Scientist: The target is a lactate/malate family dehydrogenase from Lactobacillaceae, possibly one domain of it, and the binder is a nanobody. Both chains are numbered sequentially from their first residue.
Target sequence: MRKLGVIGIGNVGVTVAYTIVSQGIADELVMIDANDKKVLAEKLDFEDAMPRMPYHTEIKIQDYADLKDADVVITAFGDIQASVRTGNRFAEFEINSKNAVEVGRKLKEAGFNGALINTSNPCDA
Starting binder sequence: EVQLVESGGGLVQAGGSLRLSCVASGIDVGLSFMAWYRQPPGNERDWVATIIARIITYADSVKGRFTVSRDNAKNTLYLQMNSLEPEDTATYYCWDIVNMIWGQGTLVTVSS
What does the site look like?

Colleague: It is mostly greasy, with a few polar points. A helix offers Val12, Thr15, Val16, Thr19, Ile20 and Gln23; strands add Arg2, Leu4, Val72, Ile74, Ala115 and Ile117; loops bring Gly24, Ile25, Tyr55, Asp71 and Thr119. In the starting model, the binder's framework residues Tyr37 and Trp47 both hydrogen-bond to target Gln23, and its three CDRs cover the greasy surface around it. Structures and binding effects alike are computed, not measured: each verdict rests on how a structure prediction model rated the interface.

Scientist: Step 1 makes three changes, T50N in CDR2 with V98F and N99H in CDR3. In the template, Thr50 hydrogen-bonds to target Gln23 and touches Ile25, Val98 sits against Thr119, and Asn99 hydrogen-bonds to Ser120. How would the trio change the interaction with the target?

Colleague: It is predicted to weaken it, by a large margin, so the template stays. The model finds no reliable placement for this variant, which leaves no new contacts to read. With three changes made at once, the blame can't be assigned to any one of them.

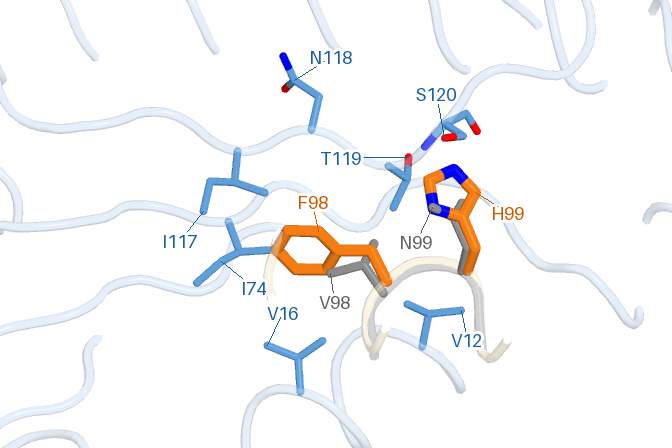
V98F and N99H laid onto the earlier design's pose, with the old side chains gray, the new ones orange and target residues including Val16, Ile117, Thr119 and Ser120 blue. Each close-up shows one of several predicted models, with close polar atoms joined by dashes; the text follows the consensus of the predictions, so the two can differ.

Scientist: Step 2 pairs I27G and F33N, both in CDR1. Ile27 only grazes target Ser120, while Phe33 lies against Val16, Thr19, Ile20 and Ile25. True or false: the pair strengthens binding to the target?

Colleague: False; predicted binding gets much weaker, and the template stays. Again the model can't place the binder with confidence. Both changes remove a greasy side chain, and Phe33 had far more contact to lose, so it is the likelier culprit, though the pair doesn't prove it.

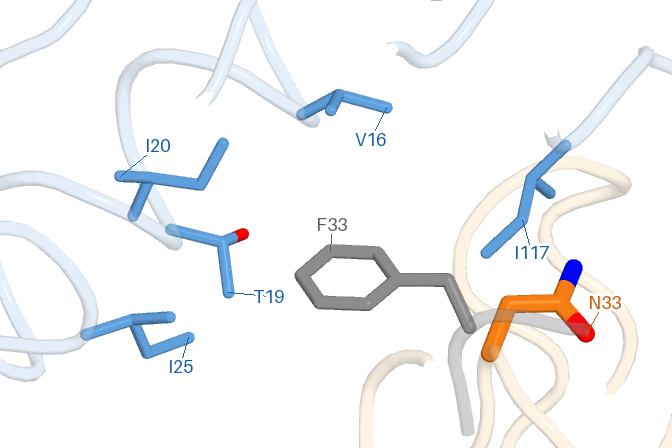
F33N laid onto the earlier design's pose, near target residues Val16, Thr19, Ile20, Ile25 and Ile117.

Scientist: Step 3 pairs F33I in CDR1 with I97V in CDR3. Phe33 has the contacts just described, and Ile97 rests on target Val16. Claim: this variant is a better binder than the template. Agree or disagree?

Colleague: Agree, it is predicted to bind better, and it becomes the new template. The whole pose shifts. Ile33 now meets Val16 and Ile74, and Val97 meets Thr19. Nearby, Ile52 trades Val72, Ile74 and Ile117 for Ile25, Ile55 gains Val72, and Thr57 reaches Ile25. Perhaps the slimmer side chains let the binder settle differently, but the two changes can't be told apart.

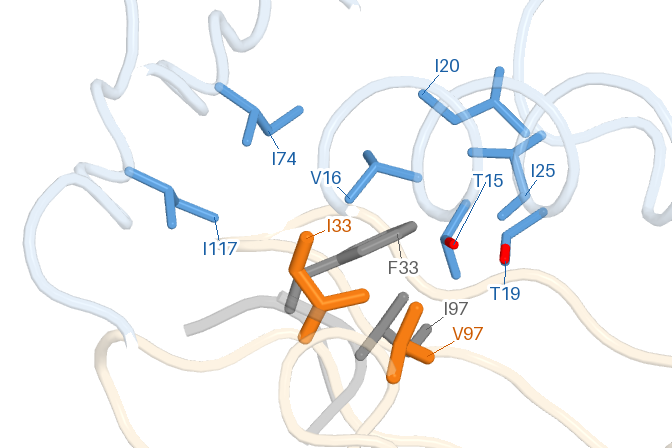
F33I and I97V, near target residues Val16, Thr19, Ile25, Ile74 and Ile117.

Scientist: Step 4 is V98F alone, in CDR3. In the new template, Val98 touches target Val12 and Thr119. Does the change leave binding intact?

Colleague: Yes, and it is predicted to improve it, so Phe98 is carried forward. The ring reaches Val16, Ile74, Ile117 and Thr119, and Met100 picks up Thr15, while Ile33 lets go of Ile74. A likely reason is that a large aromatic side chain covers more of this greasy surface than valine can.

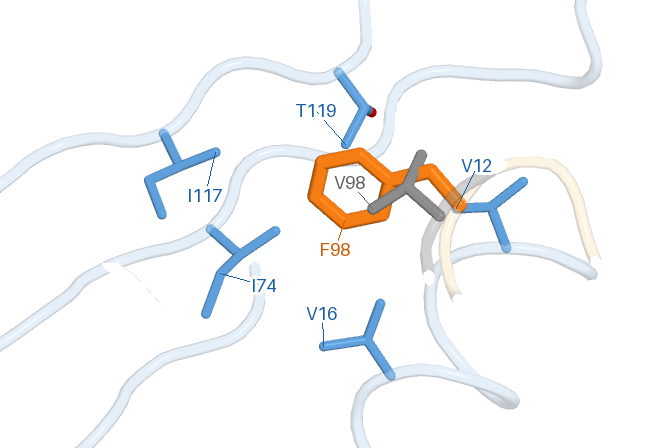
V98F, near target residues Val12, Val16, Ile74, Ile117 and Thr119.

Scientist: Step 5 makes three changes: I33M in CDR1, with R54K and T57K in CDR2. Ile33 sits against target Val16, Arg54 has no lasting contact, and Thr57 touches Ile25. How would they change the interaction with the target?

Colleague: Together they are predicted to strengthen it, and all three join the template. Met33 now meets Thr19, and Lys54 still touches nothing lasting. Lys57 changes most: its side chain hydrogen-bonds to the backbone of Gln23 and Gly24 and lies along Gly24, Ile25 and Tyr55. Ile52 also regains Ile117, and Ile55 adds Leu4. The new hydrogen bonds make Lys57 a plausible contributor, but no variant isolates it.

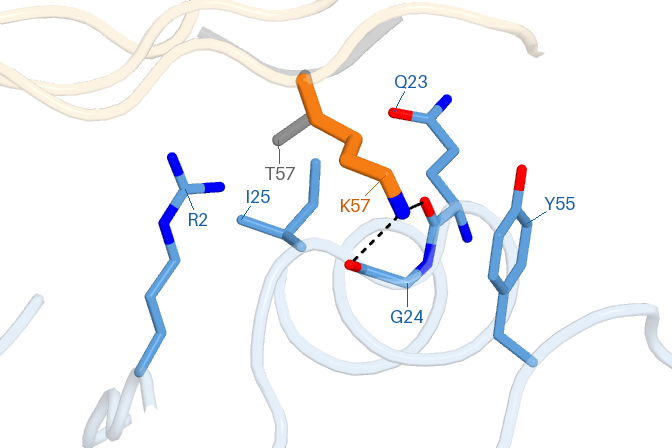
T57K, near target residues Arg2, Gln23, Gly24, Ile25 and Tyr55.

Scientist: Step 6 pairs G26I and L31V, both in CDR1. Gly26 has no lasting contact, and Leu31 only skims target Ile117. True or false: the pair strengthens binding?

Colleague: False; predicted binding is essentially unchanged, and the template stays. Ile26 still finds no partner, and Val31 skims Ile117 just as leucine did. Both positions seem to sit too far out at the edge to matter much.

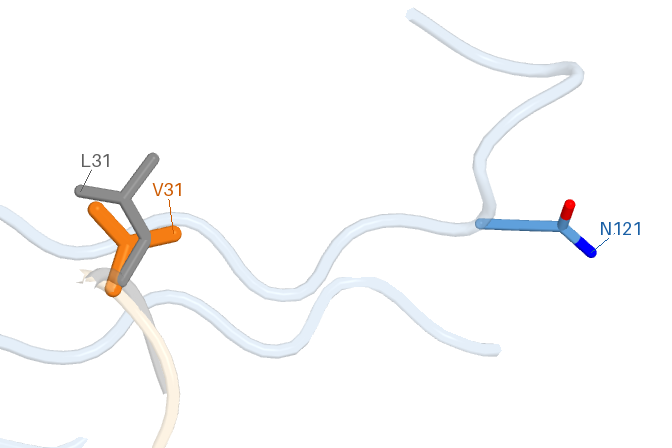
L31V, near target residue Asn121.

Scientist: Step 7 is G26Q, the same CDR1 glycine, which has no lasting contact with the target. Claim: the glutamine variant binds better than the template. Agree or disagree?

Colleague: Disagree; the prediction puts them about equal, so the template stays. Gln26 makes no lasting contact either, which would explain why a polar side chain fares no differently here.

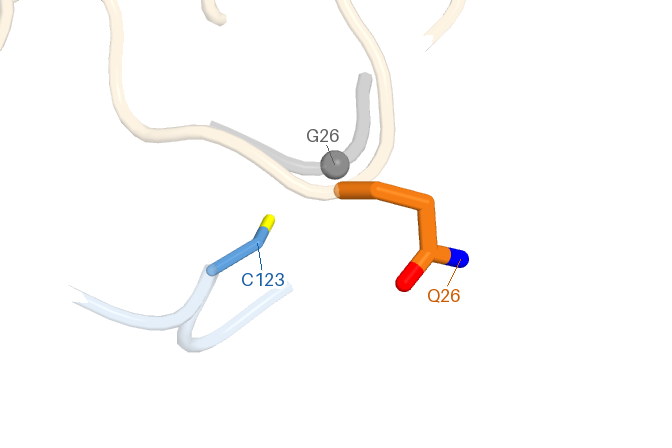
G26Q, near target residue Cys123.

Scientist: Step 8 combines G26V in CDR1 with I55L and I56V in CDR2. Gly26 and Ile56 have no lasting contacts, while Ile55 rests on target Arg2 and Leu4. Does the trio leave binding intact?

Colleague: Yes, it is predicted to be essentially untouched, and the template stays. Leu55 keeps Arg2 and swaps Leu4 for Val72, Val26 just brushes Pro122, and Val56 stays idle. Leucine is as greasy as isoleucine and about the same size, which probably makes it a fair substitute at 55.

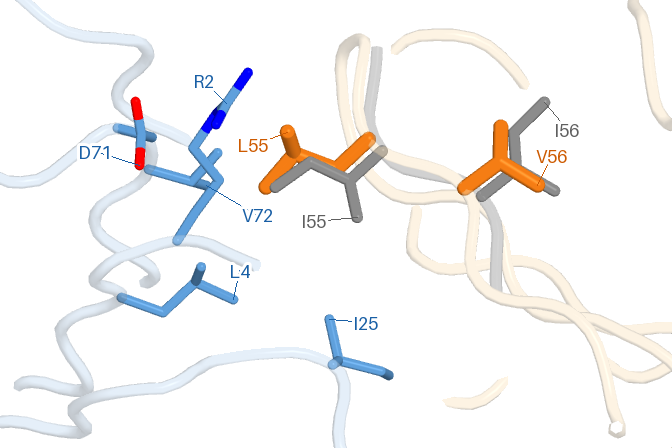
I55L and I56V, near target residues Arg2, Leu4, Ile25, Asp71 and Val72.

Scientist: Step 9 is K57R in CDR2. Lys57 hydrogen-bonds to the backbone of target Gln23 and Gly24 and lies against Gly24, Ile25 and Tyr55. How would arginine change the interaction?

Colleague: It likely wouldn't change it, by the prediction, and the template keeps lysine. Arg57 still hydrogen-bonds to the backbone of Gly24 and touches Gly24 and Ile25. It loses the bond to Gln23 and the contact with Tyr55, though Trp47 now reaches Tyr55. Both side chains are long and positively charged, which may be why either serves.

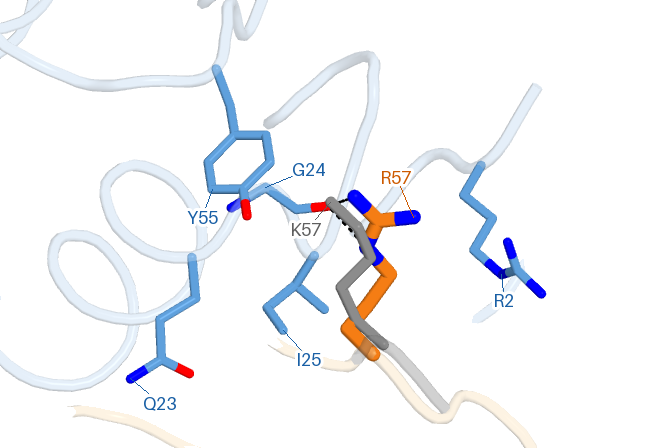
K57R, near target residues Arg2, Gln23, Gly24, Ile25 and Tyr55.

Scientist: Step 10 is T50P in CDR2. Thr50 hydrogen-bonds to target Gln23 and touches Ile25. True or false: the change strengthens binding?

Colleague: False; predicted binding gets much weaker, and the template stays. Pro50 still touches Gln23 and Ile25, but its side chain has no polar group to hydrogen-bond with. The losses spread: Trp47 and Lys57 each give up their hydrogen bonds to Gln23, and Ile55 leaves Leu4. Losing that polar network is the likely cause.

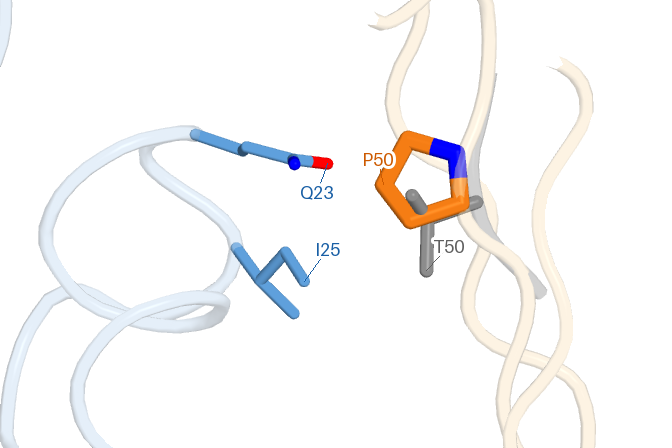
T50P, near target residues Gln23 and Ile25.

Scientist: Step 11 is F98Y in CDR3. Phe98 lies against target Val16, Ile74, Ile117 and Thr119. Claim: the tyrosine variant is a better binder than the template. Agree or disagree?

Colleague: Disagree; it is predicted to bind worse, and phenylalanine stays. Tyr98 touches Val12, Val16 and Thr119, but no longer Ile74 or Ile117. The added hydroxyl is polar, and probably sits poorly among those greasy residues.

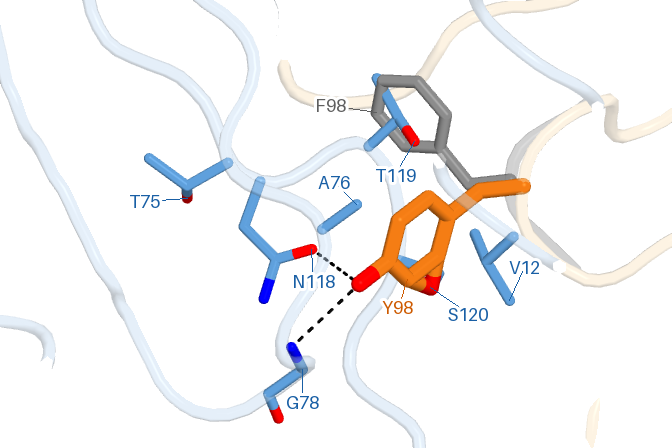
F98Y, near target residues Val12, Thr75, Asn118, Thr119 and Ser120.

Scientist: Step 12 is F98K, at the same position with the same starting contacts. Does it leave binding intact?

Colleague: No, it is predicted to impair binding severely, and the template stays. Lys98 meets Val12, Thr119 and Ser120, abandoning Val16, Ile74 and Ile117. Ile55 gains Val72, which evidently doesn't compensate. A charged side chain is a poor match for a greasy surface, the likely reason for the drop.

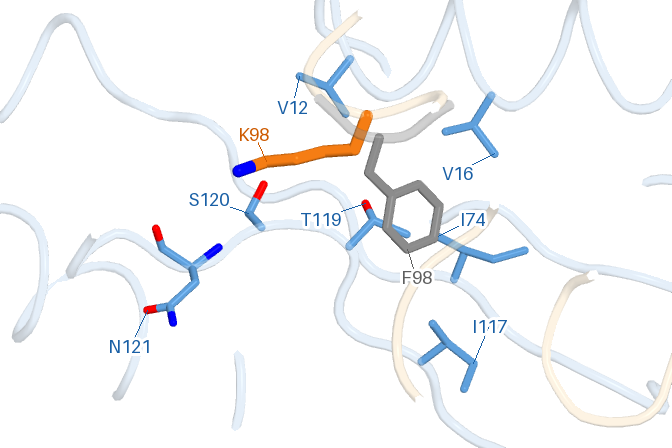
F98K, near target residues Val12, Val16, Ile74, Ile117, Thr119 and Ser120.

Scientist: Step 13 is T50L in CDR2, where Thr50 has its hydrogen bond to target Gln23 and its contact with Ile25. How would leucine change the interaction?

Colleague: It is predicted to weaken it greatly, and threonine stays. The model can't settle on a placement, so there are no contacts to compare. Like proline, leucine can't hydrogen-bond to Gln23 through its side chain, and that shared lack is a reasonable explanation.

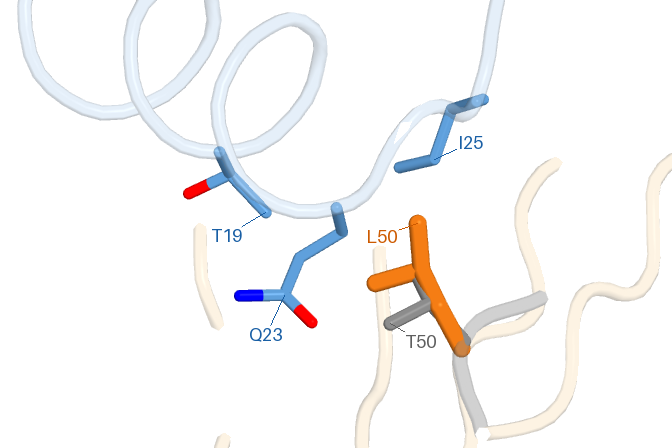
T50L, near target residues Thr19, Gln23 and Ile25.

Scientist: Step 14 is L31Y in CDR1. Leu31 makes only glancing contact with target Ile117. True or false: the change strengthens binding?

Colleague: False; predicted binding is essentially unchanged, and the template stays. Tyr31 has the same glancing contact with Ile117, so even a bulky aromatic ring gains no real hold from here.

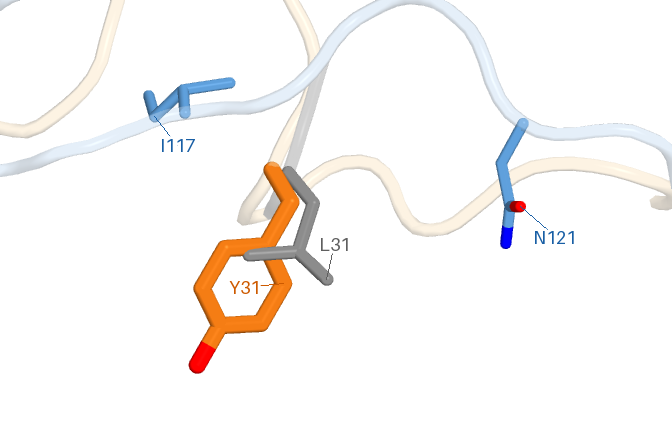
L31Y, near target residues Ile117 and Asn121.

Scientist: Step 15 is L31T, at that same CDR1 position with its glancing contact to Ile117. Claim: the threonine variant beats the template. Agree or disagree?

Colleague: Disagree; the two are predicted to be about equal, and the template stays. Thr31 also just skims Ile117. A small polar side chain does as well as a large greasy one, presumably because the position contributes little.

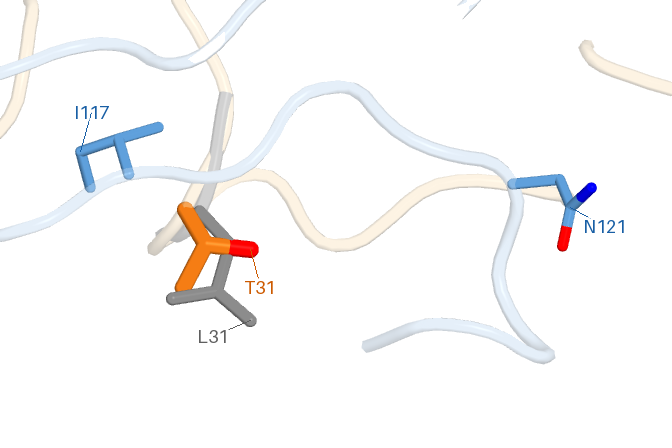
L31T, near target residues Ile117 and Asn121.

Scientist: Step 16 is I52W in CDR2. Ile52 sits against target Ile74 and Ile117. Does tryptophan leave binding intact?

Colleague: No, the prediction is a large loss, and isoleucine stays. No trustworthy placement emerges, so the new contacts are unknown. Tryptophan is greasy too, which points to size as the problem: it is probably too bulky for the space isoleucine fills.

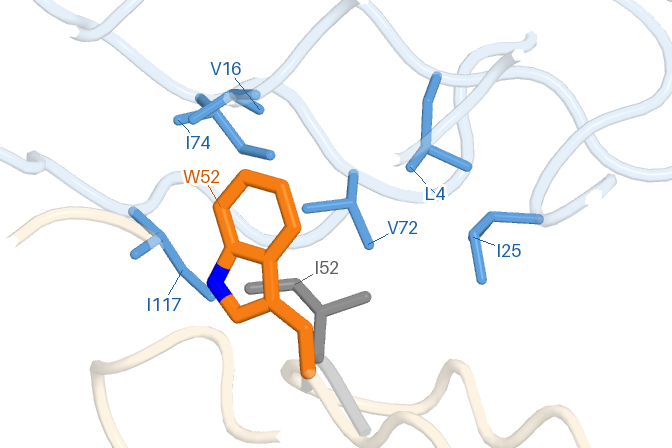
I52W laid onto the earlier design's pose, near target residues Leu4, Val16, Ile25, Val72, Ile74 and Ile117.

Scientist: Step 17 is F98W in CDR3, where Phe98 touches target Val16, Ile74, Ile117 and Thr119. How would this larger aromatic change the interaction?

Colleague: It is predicted to weaken it, and phenylalanine stays. Trp98 keeps Val16, Ile74 and Thr119 but loses Ile117. The extra bulk probably fits less well than the phenylalanine ring.

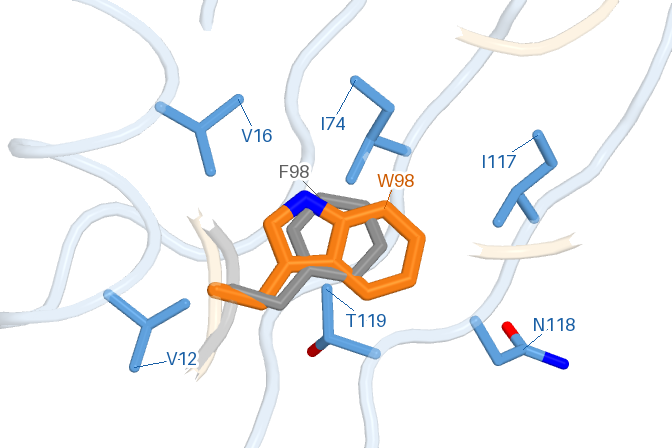
F98W, near target residues Val12, Val16, Ile74, Ile117, Asn118 and Thr119.

Scientist: Step 18 combines L31V in CDR1 with A53L and I55T in CDR2. Leu31 skims target Ile117, Ala53 lightly brushes Val72, Ala115 and Ile117, and Ile55 rests on Arg2 and Leu4. True or false: the trio strengthens binding?

Colleague: False; predicted binding gets much weaker, and the template stays. Yet Leu53 gains firmer contact with Val72 and Ile117, and Thr55 hydrogen-bonds to Arg2, losing only Leu4. Those contacts don't explain so large a drop. Val31 looks an unlikely cause, since it was harmless in step 6, but positions 53 and 55 can't be separated.

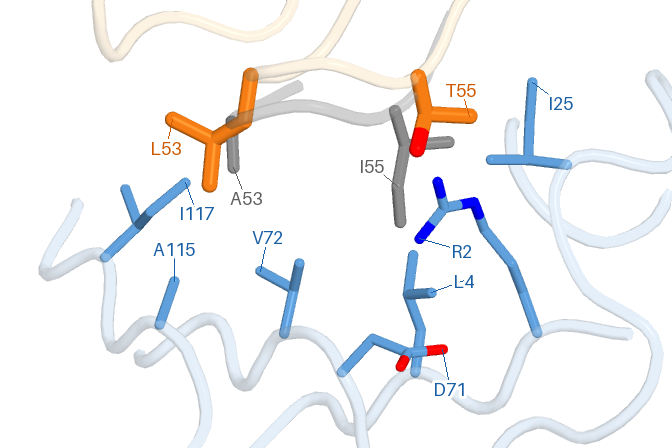
I55T and A53L, near target residues Arg2, Leu4, Val72, Ala115 and Ile117.

Scientist: Which design ends up on top?

Colleague: The template set at step 5, which nothing afterwards surpasses. It differs from the start by F33M, R54K, T57K, I97V and V98F, and is predicted to bind far better.
Best design: EVQLVESGGGLVQAGGSLRLSCVASGIDVGLSMMAWYRQPPGNERDWVATIIAKIIKYADSVKGRFTVSRDNAKNTLYLQMNSLEPEDTATYYCWDVFNMIWGQGTLVTVSS

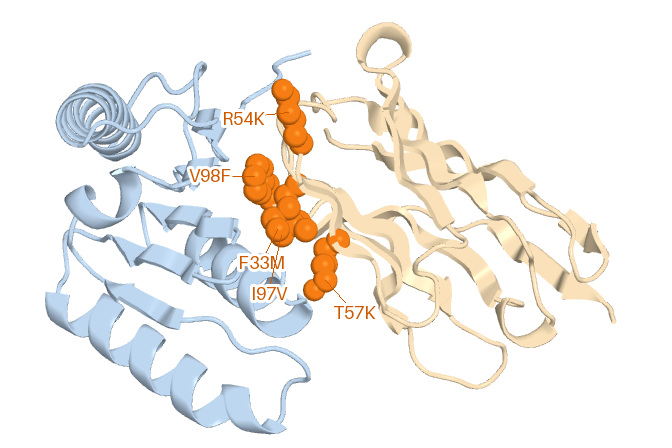
The whole final complex, target in pale blue and binder in pale orange, with the side chains that differ from the start shown as orange spheres.

Scientist: So what does this target want from a binder?

Colleague: The predictions favor a greasy core with polar anchors at one side. At 98, use phenylalanine: valine is weaker, tyrosine and tryptophan are worse, and lysine is far worse. At 52, keep isoleucine and avoid tryptophan's bulk. At 50, keep threonine, whose hydrogen bond to target Gln23 neither proline nor leucine can replace; asparagine was tried only within a failing trio.

At 57, choose a long, positively charged side chain that can reach the backbone around Gly24. Lysine and arginine score alike, though lysine's own gain over threonine was never isolated. At 55, isoleucine or leucine suits the patch by Arg2 and Leu4, while threonine is doubtful, having appeared only in a failing combination. At 33 and 97, methionine and valine belong to the best design, but they arrived alongside other changes; asparagine at 33 is suspect for the same qualified reason.

Trp47 and Tyr37 also hydrogen-bond to Gln23 and were never varied, so leaving them alone is the cautious choice. Positions 26 and 31 tolerate many side chains and offer little to gain. Above all, avoid putting charge into the greasy center, or giving up the hydrogen bonds at Gln23.